Student: How does a binder hold a patch that is oily in the middle but edged with lysines? Greasy side chains should like the centre, yet the rim is charged and polar. The target is a DUF4833 domain-containing protein from Flavobacterium, and the starting binder is a nanobody of 116 residues.
Target sequence: MKKIWFLLFVSLSMQAQKGYPTPTITDNHLFYIQHSKNHNTFVYEANFDDSKFDDAEPIKIHRVAYTKGGVKEELTKIQRKLAYGVDVRKLKENHYEFTLVSYPDKKLYLELGPKDKPQVKTVVNGKKMILARMYLSMEESKSIKPKVEYIDFYGIDPETKKEIKERFFMK
Starting nanobody: EVKLVESGGGLVQPGGSLRLSCAASGSFTYLLVMGWYRQTPGKQRDLVADIFIDGGTDYGDSVKGRFTISRDNTKNTVYLQMNSLKPEDTAVYYCYGLRLYDDDYWGQGTQVTVSS

The two are predicted to dock like this:
């Protein structure tokens, strides 16, 4: 029962949440974010060409707008600066540490994976993963920034190659 | 849950001035950003100006120095003072509002016409 239920959740890790647009997966695709406050999908892609990341902007971000039938749209400057954008620090050639601007304590690592394909690695609850998507459960609030109850991280275990899901509760 | 209501549009001669207002109502404490976009037929909406809850502002290149945005947080109202109006400023002006992580909020639009 527990193993069967876990496999069912893991087998859905690469699919968008029900009622959210599924992004088009490109060669530069990294991961996407969905959350409980709207039904949009926020897509993170490598700015990678000719075997090299753009050091000034190694990650590009756009939204897929649910209410417009899945149209690709640019983020507003404010959404990029305060919600969905990234703060990036280069570690070495083709290796970056970054955070989401809204969650600066969560370190993510942009690198080249197998066949020199861009990927993002992280550690959640002590488990390594190649990140595929995140779902944020946000509380209802009148405030400017609602509190996040938990984040579901979906990805691939880099050693076993199996799909995994880790729920992280915010405190 | 946020409703935006614009007012103050109309017809004005080149070189004239108009003041737009937009009041926000709904179940919220503050909007993080309020502002204005404009649209001419067959084109996308372009940023005119926006203003953060803390008073920070941003302007479209074509309106810098001529337009001034301000807000009254106690009334959840944003204002756009438009001076030295040109025929190129003729457009539908849309009020815009943002709570972080919500979808964008838009007013119904108000027509500004600068006659030549």
């Amino acid at each position: 029962m527990k193993k069967i239920w876990f496999l069912l959740f893991v087998s859905l890790s690469m699919q968008a949440q029900k009622g959210y647009p599924t992004p088009t997966i490109t060669d530069n695709h990294l991961f996407y974010i969905q959350h409980s406050k709207n039904h949009n999908t926020f897509v993170y892609e490598a700015n990678f060409d000719d075997s090299k990341f753009d050091d000034a902007e190694p990650i590009k971000i756009h939204r897929v707008a649910y209410t417009k039938g899945g149209v690709k749209e640019e983020l507003t400057k404010i959404q990029r600066k305060l919600a969905y954008g990234v703060d990036v620090r280069k570690l070495k050639e083709n290796h970056y540490e970054f955070t989401l601007v809204s969650y600066p304590d969560k370190k993510l690592y942009l690198e080249l994976g197998p066949k020199d394909k861009p990927q993002v690695k992280t550690v959640v609850n002590g488990k390594k993963m190649i990140l595929a998507r995140m779902y944020l459960s946000m509380e209802e609030s009148k405030s400017i920034k609602p509190k996040v109850e938990y984040i579901d991280f979906y990805g691939i275990d880099p050693e076993t190659k199996k799909e995994i899901k880790e729920r992280f509760f915010m405190k | 849950e946020v409703k935006l209501v614009e007012s103050g549009g109309g017809l004005v001669q080149p070189g004239g001035s108009l003041r737009l207002s937009c009041a926000a109502s709904g179940s919220f404490t503050y909007l993080l950003v309020m502002g204005w976009y404009r649209q001419t037929p067959g084109k996308q909406r372009d940023l005119v100006a926006d203003i953060f809850i803390d008073g920070g502002t941003d302007y479209g290149d074509s309106v810098k120095g001529r337009f001034t945005i301000s807000r009254d947080n106690t009334k959840n109202t944003v204002y756009l003072q438009m001076n030295s109006l040109k025929p190129e400023d003729t457009a539908v002006y849309y009020c815009y509002g943002l709570r972080l992580y919500d979808d964008d909020y838009w007013g119904q639009g108000t027509q500004v016409t600068v006659s030549s």

Tutor: That is the problem to solve. On the target, Ile78, Leu82, Ala83 and Ile144 offer oily surface, while Lys37, Lys142 and Lys145 bring positive charge and Asn38, Asn40 and Ser102 want hydrogen bonds. The nanobody meets them with its three variable loops, CDR1 to CDR3, numbered here straight along the chain. Nothing discussed here has been made or tested in a laboratory: the structures and the effects on binding are all computer predictions.

Student: What does the starting design already do there?

Tutor: In the model, CDR3 does most of the work. Its Tyr101 lies against target His35, Lys37 and Tyr84, its Asp102 pairs with Lys37, and its Asp104 pairs with Arg63. Leu98 in CDR3 and Val33 in CDR1 both cover Ile78.

Student: The first variant changes Ser27 to Asp in CDR1, and Leu100 to Pro and Asp104 to Glu in CDR3. How does it fare?

Tutor: It comes out behind in the prediction, so the starting design stays the baseline. There, Leu100 packs against target Leu82, Ala83 and Lys145, Asp104 holds its salt bridge to Arg63, and Ser27 only grazes Lys142. The variant's placement is too uncertain to read new contacts from. Proline may stiffen the loop unhelpfully, but with three substitutions together none can be singled out.

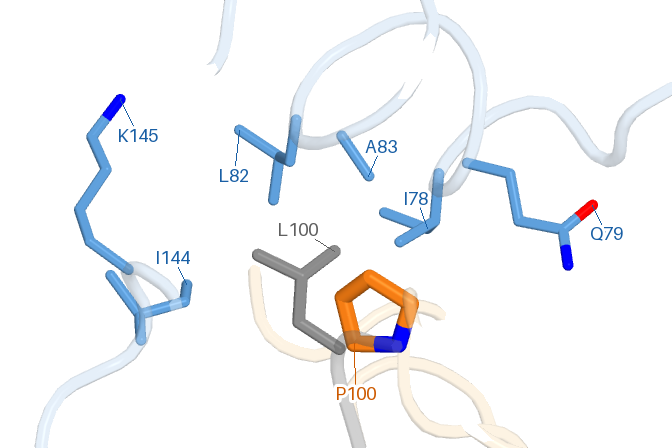
Leu100 to Pro, with the old side chain in gray, the new one in orange and target residues including Leu82, Ala83 and Lys145 in blue. Throughout, dashed lines are the polar contacts of just the one model drawn; some don't hold up in repeat predictions, and the text doesn't count them.

Student: Next, Leu98 to Pro's neighbour in size terms, a larger ring: Leu98 to Phe, in CDR3?

Tutor: The predicted effect is positive, and Phe98 joins the baseline. Leu98 reaches only Ile78 on the target; Phe98 covers Ile78, Gln79 and Leu82. Nearby, the binder's Phe52 now meets Leu82 and Asp104 hydrogen-bonds to Gln79. The likely reason is size: the larger ring covers more of the oily patch.

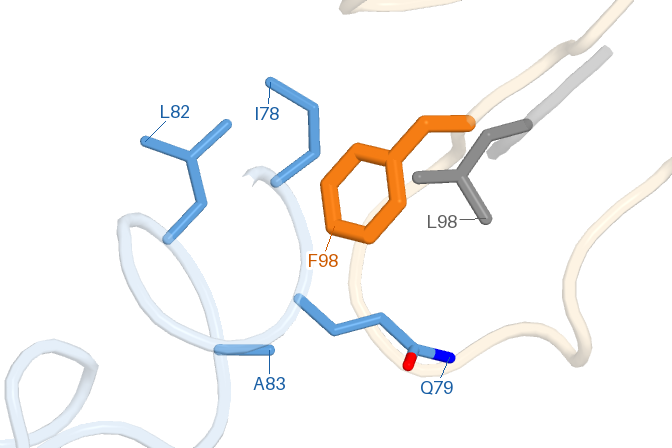
Leu98 to Phe, beside target residues Ile78, Gln79, Leu82 and Ala83.

Student: Then two CDR1 substitutions, Phe28 to Leu and Tyr30 to Ile?

Tutor: This variant comes out far ahead in the prediction and becomes the baseline. Both old aromatics make only marginal contact, Phe28 with target Lys142 and Tyr30 with Ile144. Leu28 and Ile30 settle firmly against those same residues. CDR1 gives up Thr29's hydrogen bonds to the backbone of Lys142, so the gain probably comes from better oily packing, though the pair can't be separated.

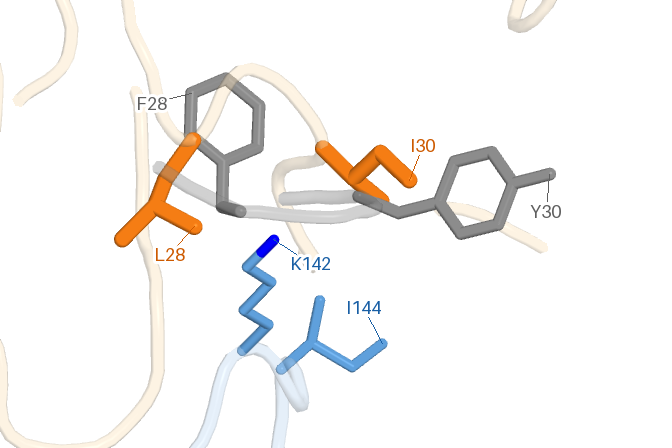
Tyr30 to Ile and Phe28 to Leu, near target residues Lys142 and Ile144.

Student: What about Val33 to Ala in CDR1 with Tyr101 to Phe in CDR3?

Tutor: The predicted effect is close to neutral, and the baseline is kept. Ala33 still rests on target Ile78. Phe101 keeps Tyr101's broad packing, including His35, Tyr84 and Pro146, and its backbone hydrogen bond to Asn38. Without a hydroxyl, it loses the side-chain hydrogen bond to Ser102. Other small gains and losses around the interface may roughly cancel.

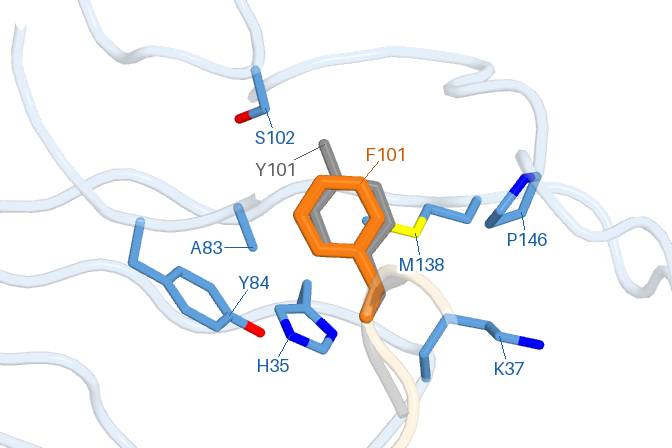
Tyr101 to Phe, among target residues His35, Lys37, Tyr84, Ser102 and Pro146.

Student: And Leu100 to Lys in CDR3, on its own?

Tutor: It falls far behind in the prediction and is not carried forward. Leu100 packs on target Ala83 and Lys145; Lys100 instead hydrogen-bonds to the backbone of Ser141, and the whole nanobody shifts. Leu28 and Ile30 lose their hold on Lys142 and Ile144. New hydrogen bonds from Tyr101 and Asp102 apparently don't make up for that lost packing.

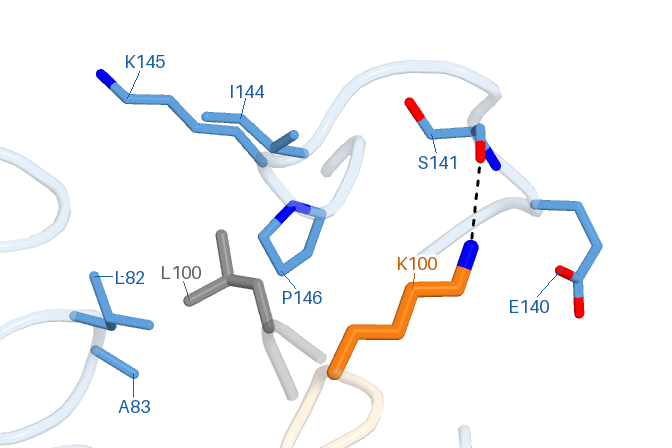
Leu100 to Lys, with target residues including Ala83, Ser141 and Lys145.

Student: Now Thr29 to Leu in CDR1 and Gly56 to Ser in CDR2?

Tutor: The predicted effect is strongly negative, so the baseline stands. Neither original residue has a lasting contact with the target. Leu29 merely brushes Ser141, and Ser56 finds nothing. Asp102 loses its backbone hydrogen bond to Gln79, while Leu100 gains packing on Leu82. These modest changes don't explain so large a drop.

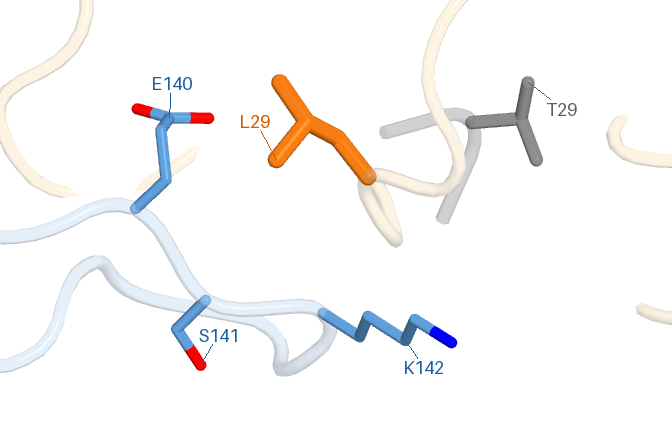
Thr29 to Leu, near target residues Glu140, Ser141 and Lys142, with the old binder laid onto the new pose.

Student: The next variant combines Phe52 to Thr in CDR2 with Leu100 to Lys and Tyr101 to Phe in CDR3. What happens?

Tutor: It comes out ahead in the prediction, and all three substitutions enter the baseline. Thr52 gives up Phe52's packing on target Ile78 and Leu82. Phe101 again keeps the aromatic contacts but not the bond to Ser102. Lys100 now hydrogen-bonds to Ser102 and to the backbone of Leu82, and packs on Ala83. Perhaps losing the tyrosine hydroxyl frees Ser102 for the lysine. Lys100 fared badly alone, so its value seems to depend on its surroundings.

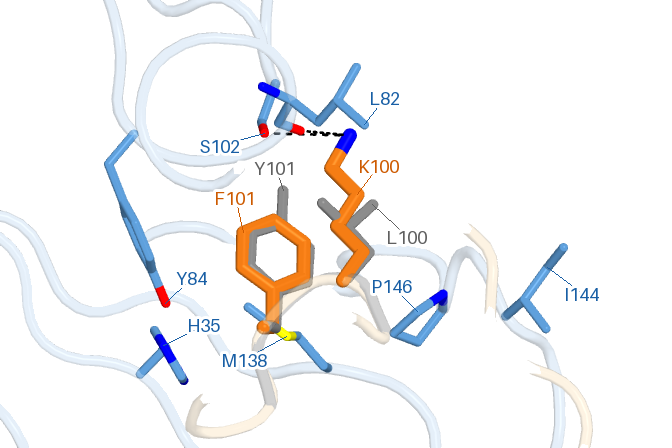
Tyr101 to Phe and Leu100 to Lys, with target residues including His35, Leu82, Tyr84 and Ser102.

Student: Ile30 to Met in CDR1, Asp50 to Glu in CDR2 and Asp102 to Gly in CDR3?

Tutor: That variant lands far behind in the prediction, and the baseline is unchanged. In the baseline, Ile30 packs on target Ile144, Asp50 lies against Ile78, and Asp102 uses its backbone to hydrogen-bond with Gln79. The new arrangement can't be modelled reliably, so the contacts can't say which substitution does the harm.

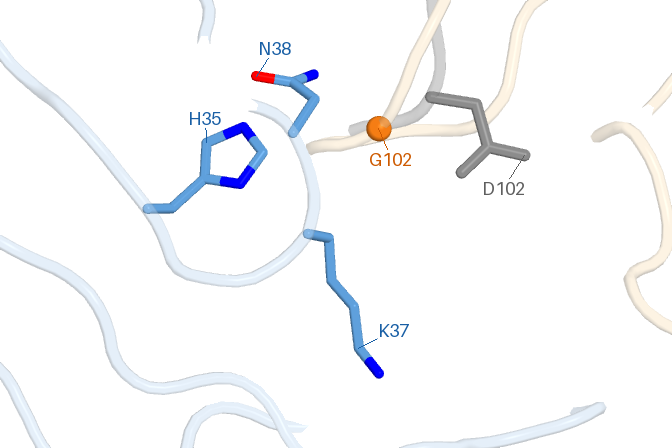
Asp102 to Gly, near target residues His35, Lys37 and Asn38.

Student: Thr29 to Leu returns, this time alone. Does that settle anything?

Tutor: The predicted effect is negative, if less severely than when it came with Gly56 to Ser, and the baseline remains. Leu29 does gain packing on target Lys142, where Thr29 had no steady partner. But Leu32 lets go of Lys145, Lys100 loses a backbone hydrogen bond with Ile144, and Arg99 moves close to Lys37. Those two positive charges should repel, which may be part of the cost.

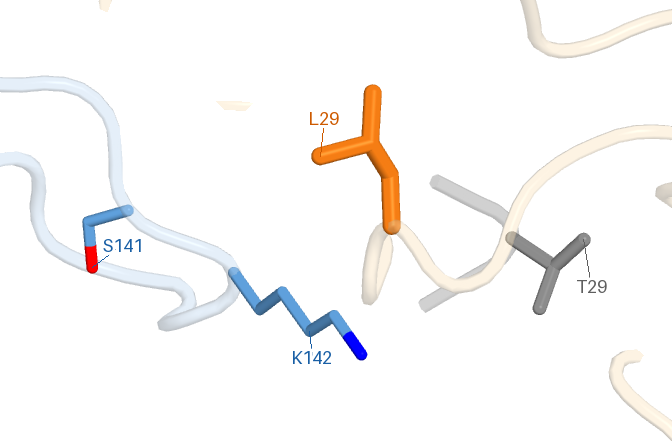
Thr29 to Leu, beside target residues Ser141 and Lys142, with the old binder laid onto the new pose.

Student: Ile30 to Pro in CDR1 plus Tyr96 to Val in CDR3?

Tutor: It comes out far behind in the prediction, so neither substitution is kept. Tyr96 hydrogen-bonds to target Thr76 and packs on Thr76 and Ile78; Val96 has no steady contact. Pro30 keeps only a faint touch on Ile144. The salt bridge from Asp58 to Lys77 goes too. Valine is smaller and has no hydroxyl, which plausibly accounts for the loss at position 96, but the two effects on binding remain mixed.

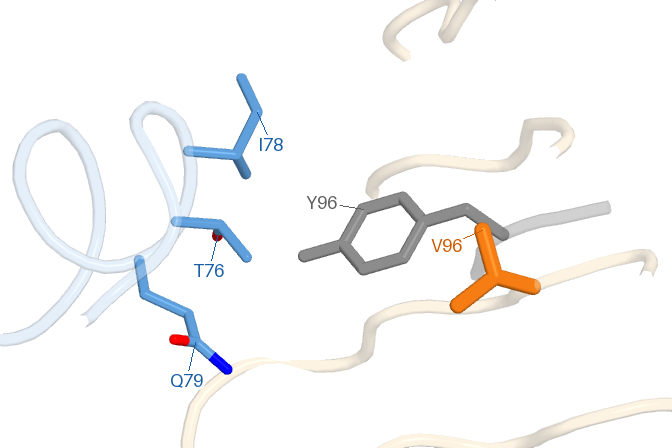
Tyr96 to Val, near target residues Thr76, Ile78 and Gln79.

Student: Phe98 to Ala and Asp103 to Glu, both in CDR3?

Tutor: The predicted effect is strongly negative, and the baseline holds. Phe98 spans target Ile78, Gln79, Leu82 and Ala83, while Asp103 hydrogen-bonds to Asn40. No dependable placement emerges for the variant. Alanine is far too small to replace the ring's coverage, a likely contributor, though the glutamate's share is unknown.

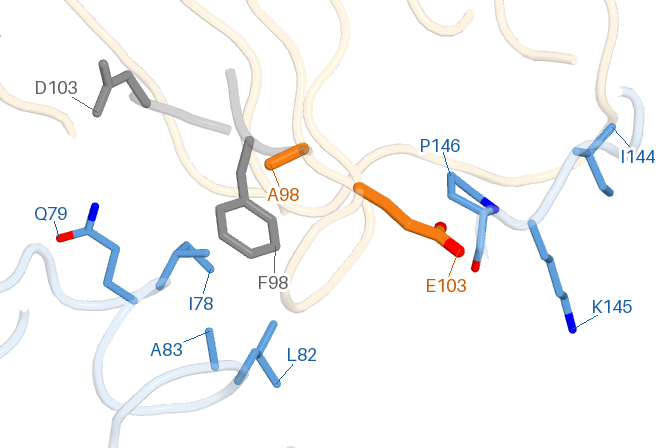
Phe98 to Ala and Asp103 to Glu, with target residues including Ile78, Gln79, Leu82 and Ala83.

Student: Two more in CDR1: Ile30 to Leu and Val33 to Ala?

Tutor: This pair comes out ahead in the prediction and becomes the baseline. Leu30 still packs on target Ile144 and Ala33 still packs on Ile78. Tyr37, in the framework, gains contact with Thr76, while Lys100 loses its backbone hydrogen bond with Ile144. The contacts barely change, so they give no clear reason for the gain.

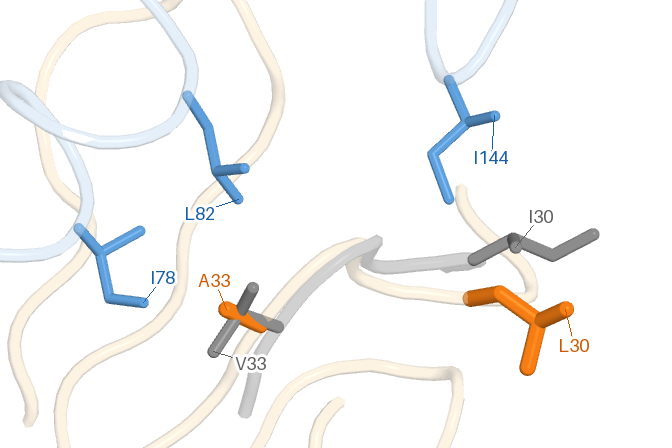
Val33 to Ala and Ile30 to Leu, near target residues Ile78, Leu82 and Ile144.

Student: Three glutamines next: Leu32 to Gln in CDR1, Asp50 to Gln in CDR2 and Asp103 to Gln in CDR3?

Tutor: The prediction puts it far behind, and the baseline stays. Gln32 keeps target Ile144 but drops Lys145, and Gln50 still covers Ile78. Gln103 loses Asp103's hydrogen bond to Asn40 and most of its contact with Asn38. Removing two negative charges near a lysine-rich surface may hurt, but the three substitutions aren't separated.

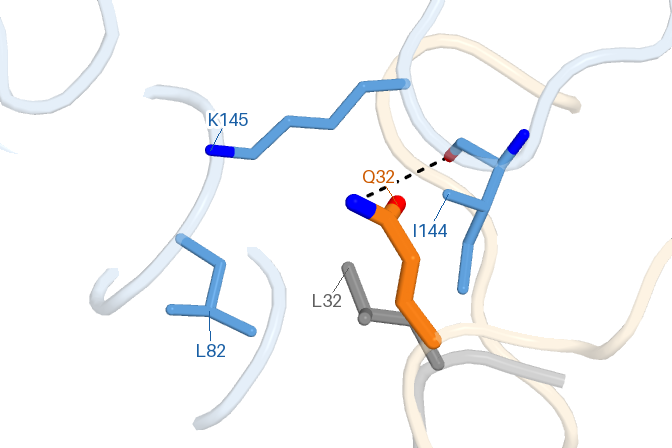
Leu32 to Gln, beside target residues Leu82, Ile144 and Lys145.

Student: Leu30 to Arg in CDR1, alone?

Tutor: The predicted effect is negative, and Leu30 is retained. Arg30 still packs on target Ile144, and Asp50 even gains a salt bridge to Lys81. Yet Arg99 loses its hydrogen bonds to the backbone of Lys142 and Ser143 and sits near Lys37, and Phe98 leaves Ala83. Adding positive charge beside a lysine-rich rim is a plausible cause.

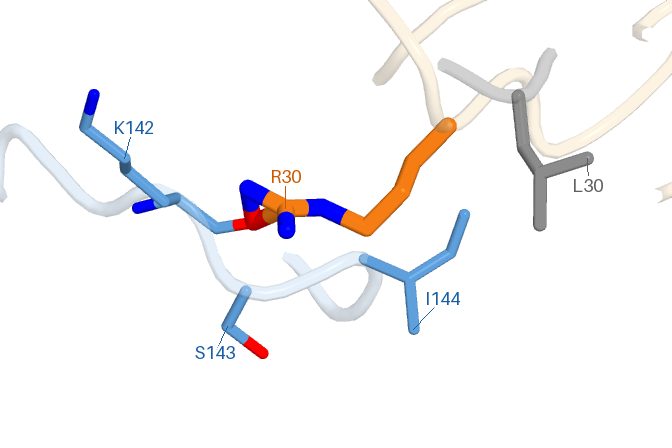
Leu30 to Arg, near target residues Lys142, Ser143 and Ile144.

Student: And Phe98 to Arg with Arg99 to Gly, in CDR3?

Tutor: It comes out far behind in the prediction and is left out. The baseline's Phe98 covers the oily patch, and its Arg99 packs on target Ile144 while hydrogen-bonding to the backbone of Lys142 and Ser143. The variant has no trustworthy pose. Glycine has no side chain to do Arg99's job, and arginine is a poor match for an oily patch, so either change could contribute.

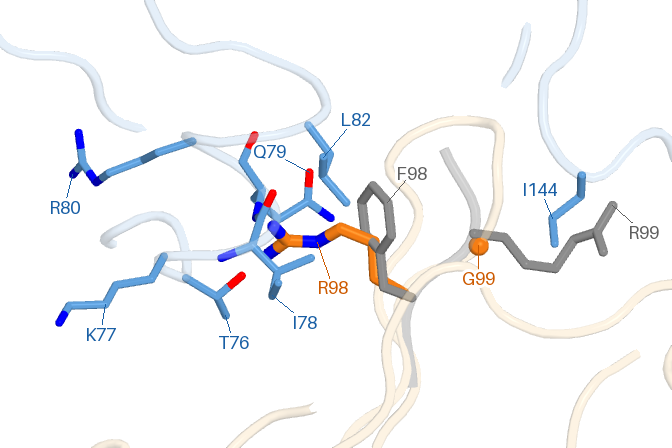
Phe98 to Arg and Arg99 to Gly, with target residues including Ile78, Gln79, Leu82 and Ile144, the variant laid onto the earlier design's pose.

Student: So which design finishes as the best?

Tutor: The one that gained Leu30 and Ala33 together. It is predicted to be far better than the starting design, with a well-defined modelled interface.
Final nanobody: EVKLVESGGGLVQPGGSLRLSCAASGSLTLLLAMGWYRQTPGKQRDLVADITIDGGTDYGDSVKGRFTISRDNTKNTVYLQMNSLKPEDTAVYYCYGFRKFDDDYWGQGTQVTVSS

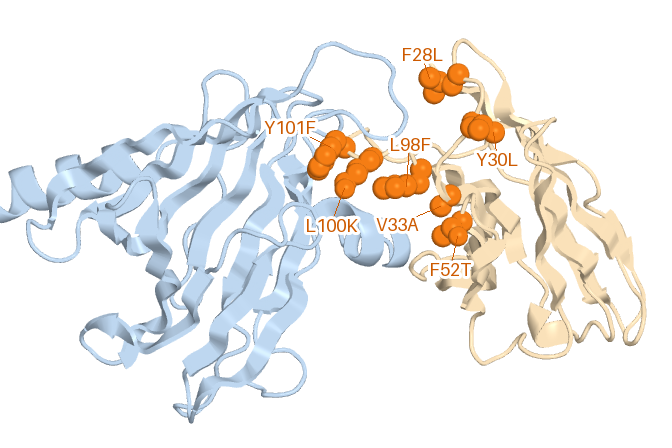
The whole final complex, with the target in pale blue, the binder in pale orange and the side chains that differ from the start as orange spheres.

Student: What, then, does this target want from a binder?

Tutor: The predictions favor a large aromatic at position 98, laid over target Ile78, Gln79, Leu82 and Ala83. Leucine there does less, and the variants with alanine or arginine fall far behind, though each carried a second change. Position 30 suits leucine or isoleucine against Ile144; arginine is unfavorable, and proline and methionine appear only in poor combinations. Position 33 can be as small as alanine and still meet Ile78.

At position 101, an aromatic ring seems to be the need, since Phe and Tyr keep nearly the same packing. Tyr96 and Arg99 look worth keeping for their hydrogen bonds and packing, though neither was tested alone. So do the acids: Asp58 faces Lys77, Asp103 faces Asn40 and Asp104 faces Arg63. Lys100 is favored only alongside Thr52 and Phe101; by itself it is predicted to be harmful.

As for what to avoid, leave Thr29 alone, since leucine there comes out behind both times. Be wary of extra positive charge near the lysines, and of trimming the side chains that cover the oily centre.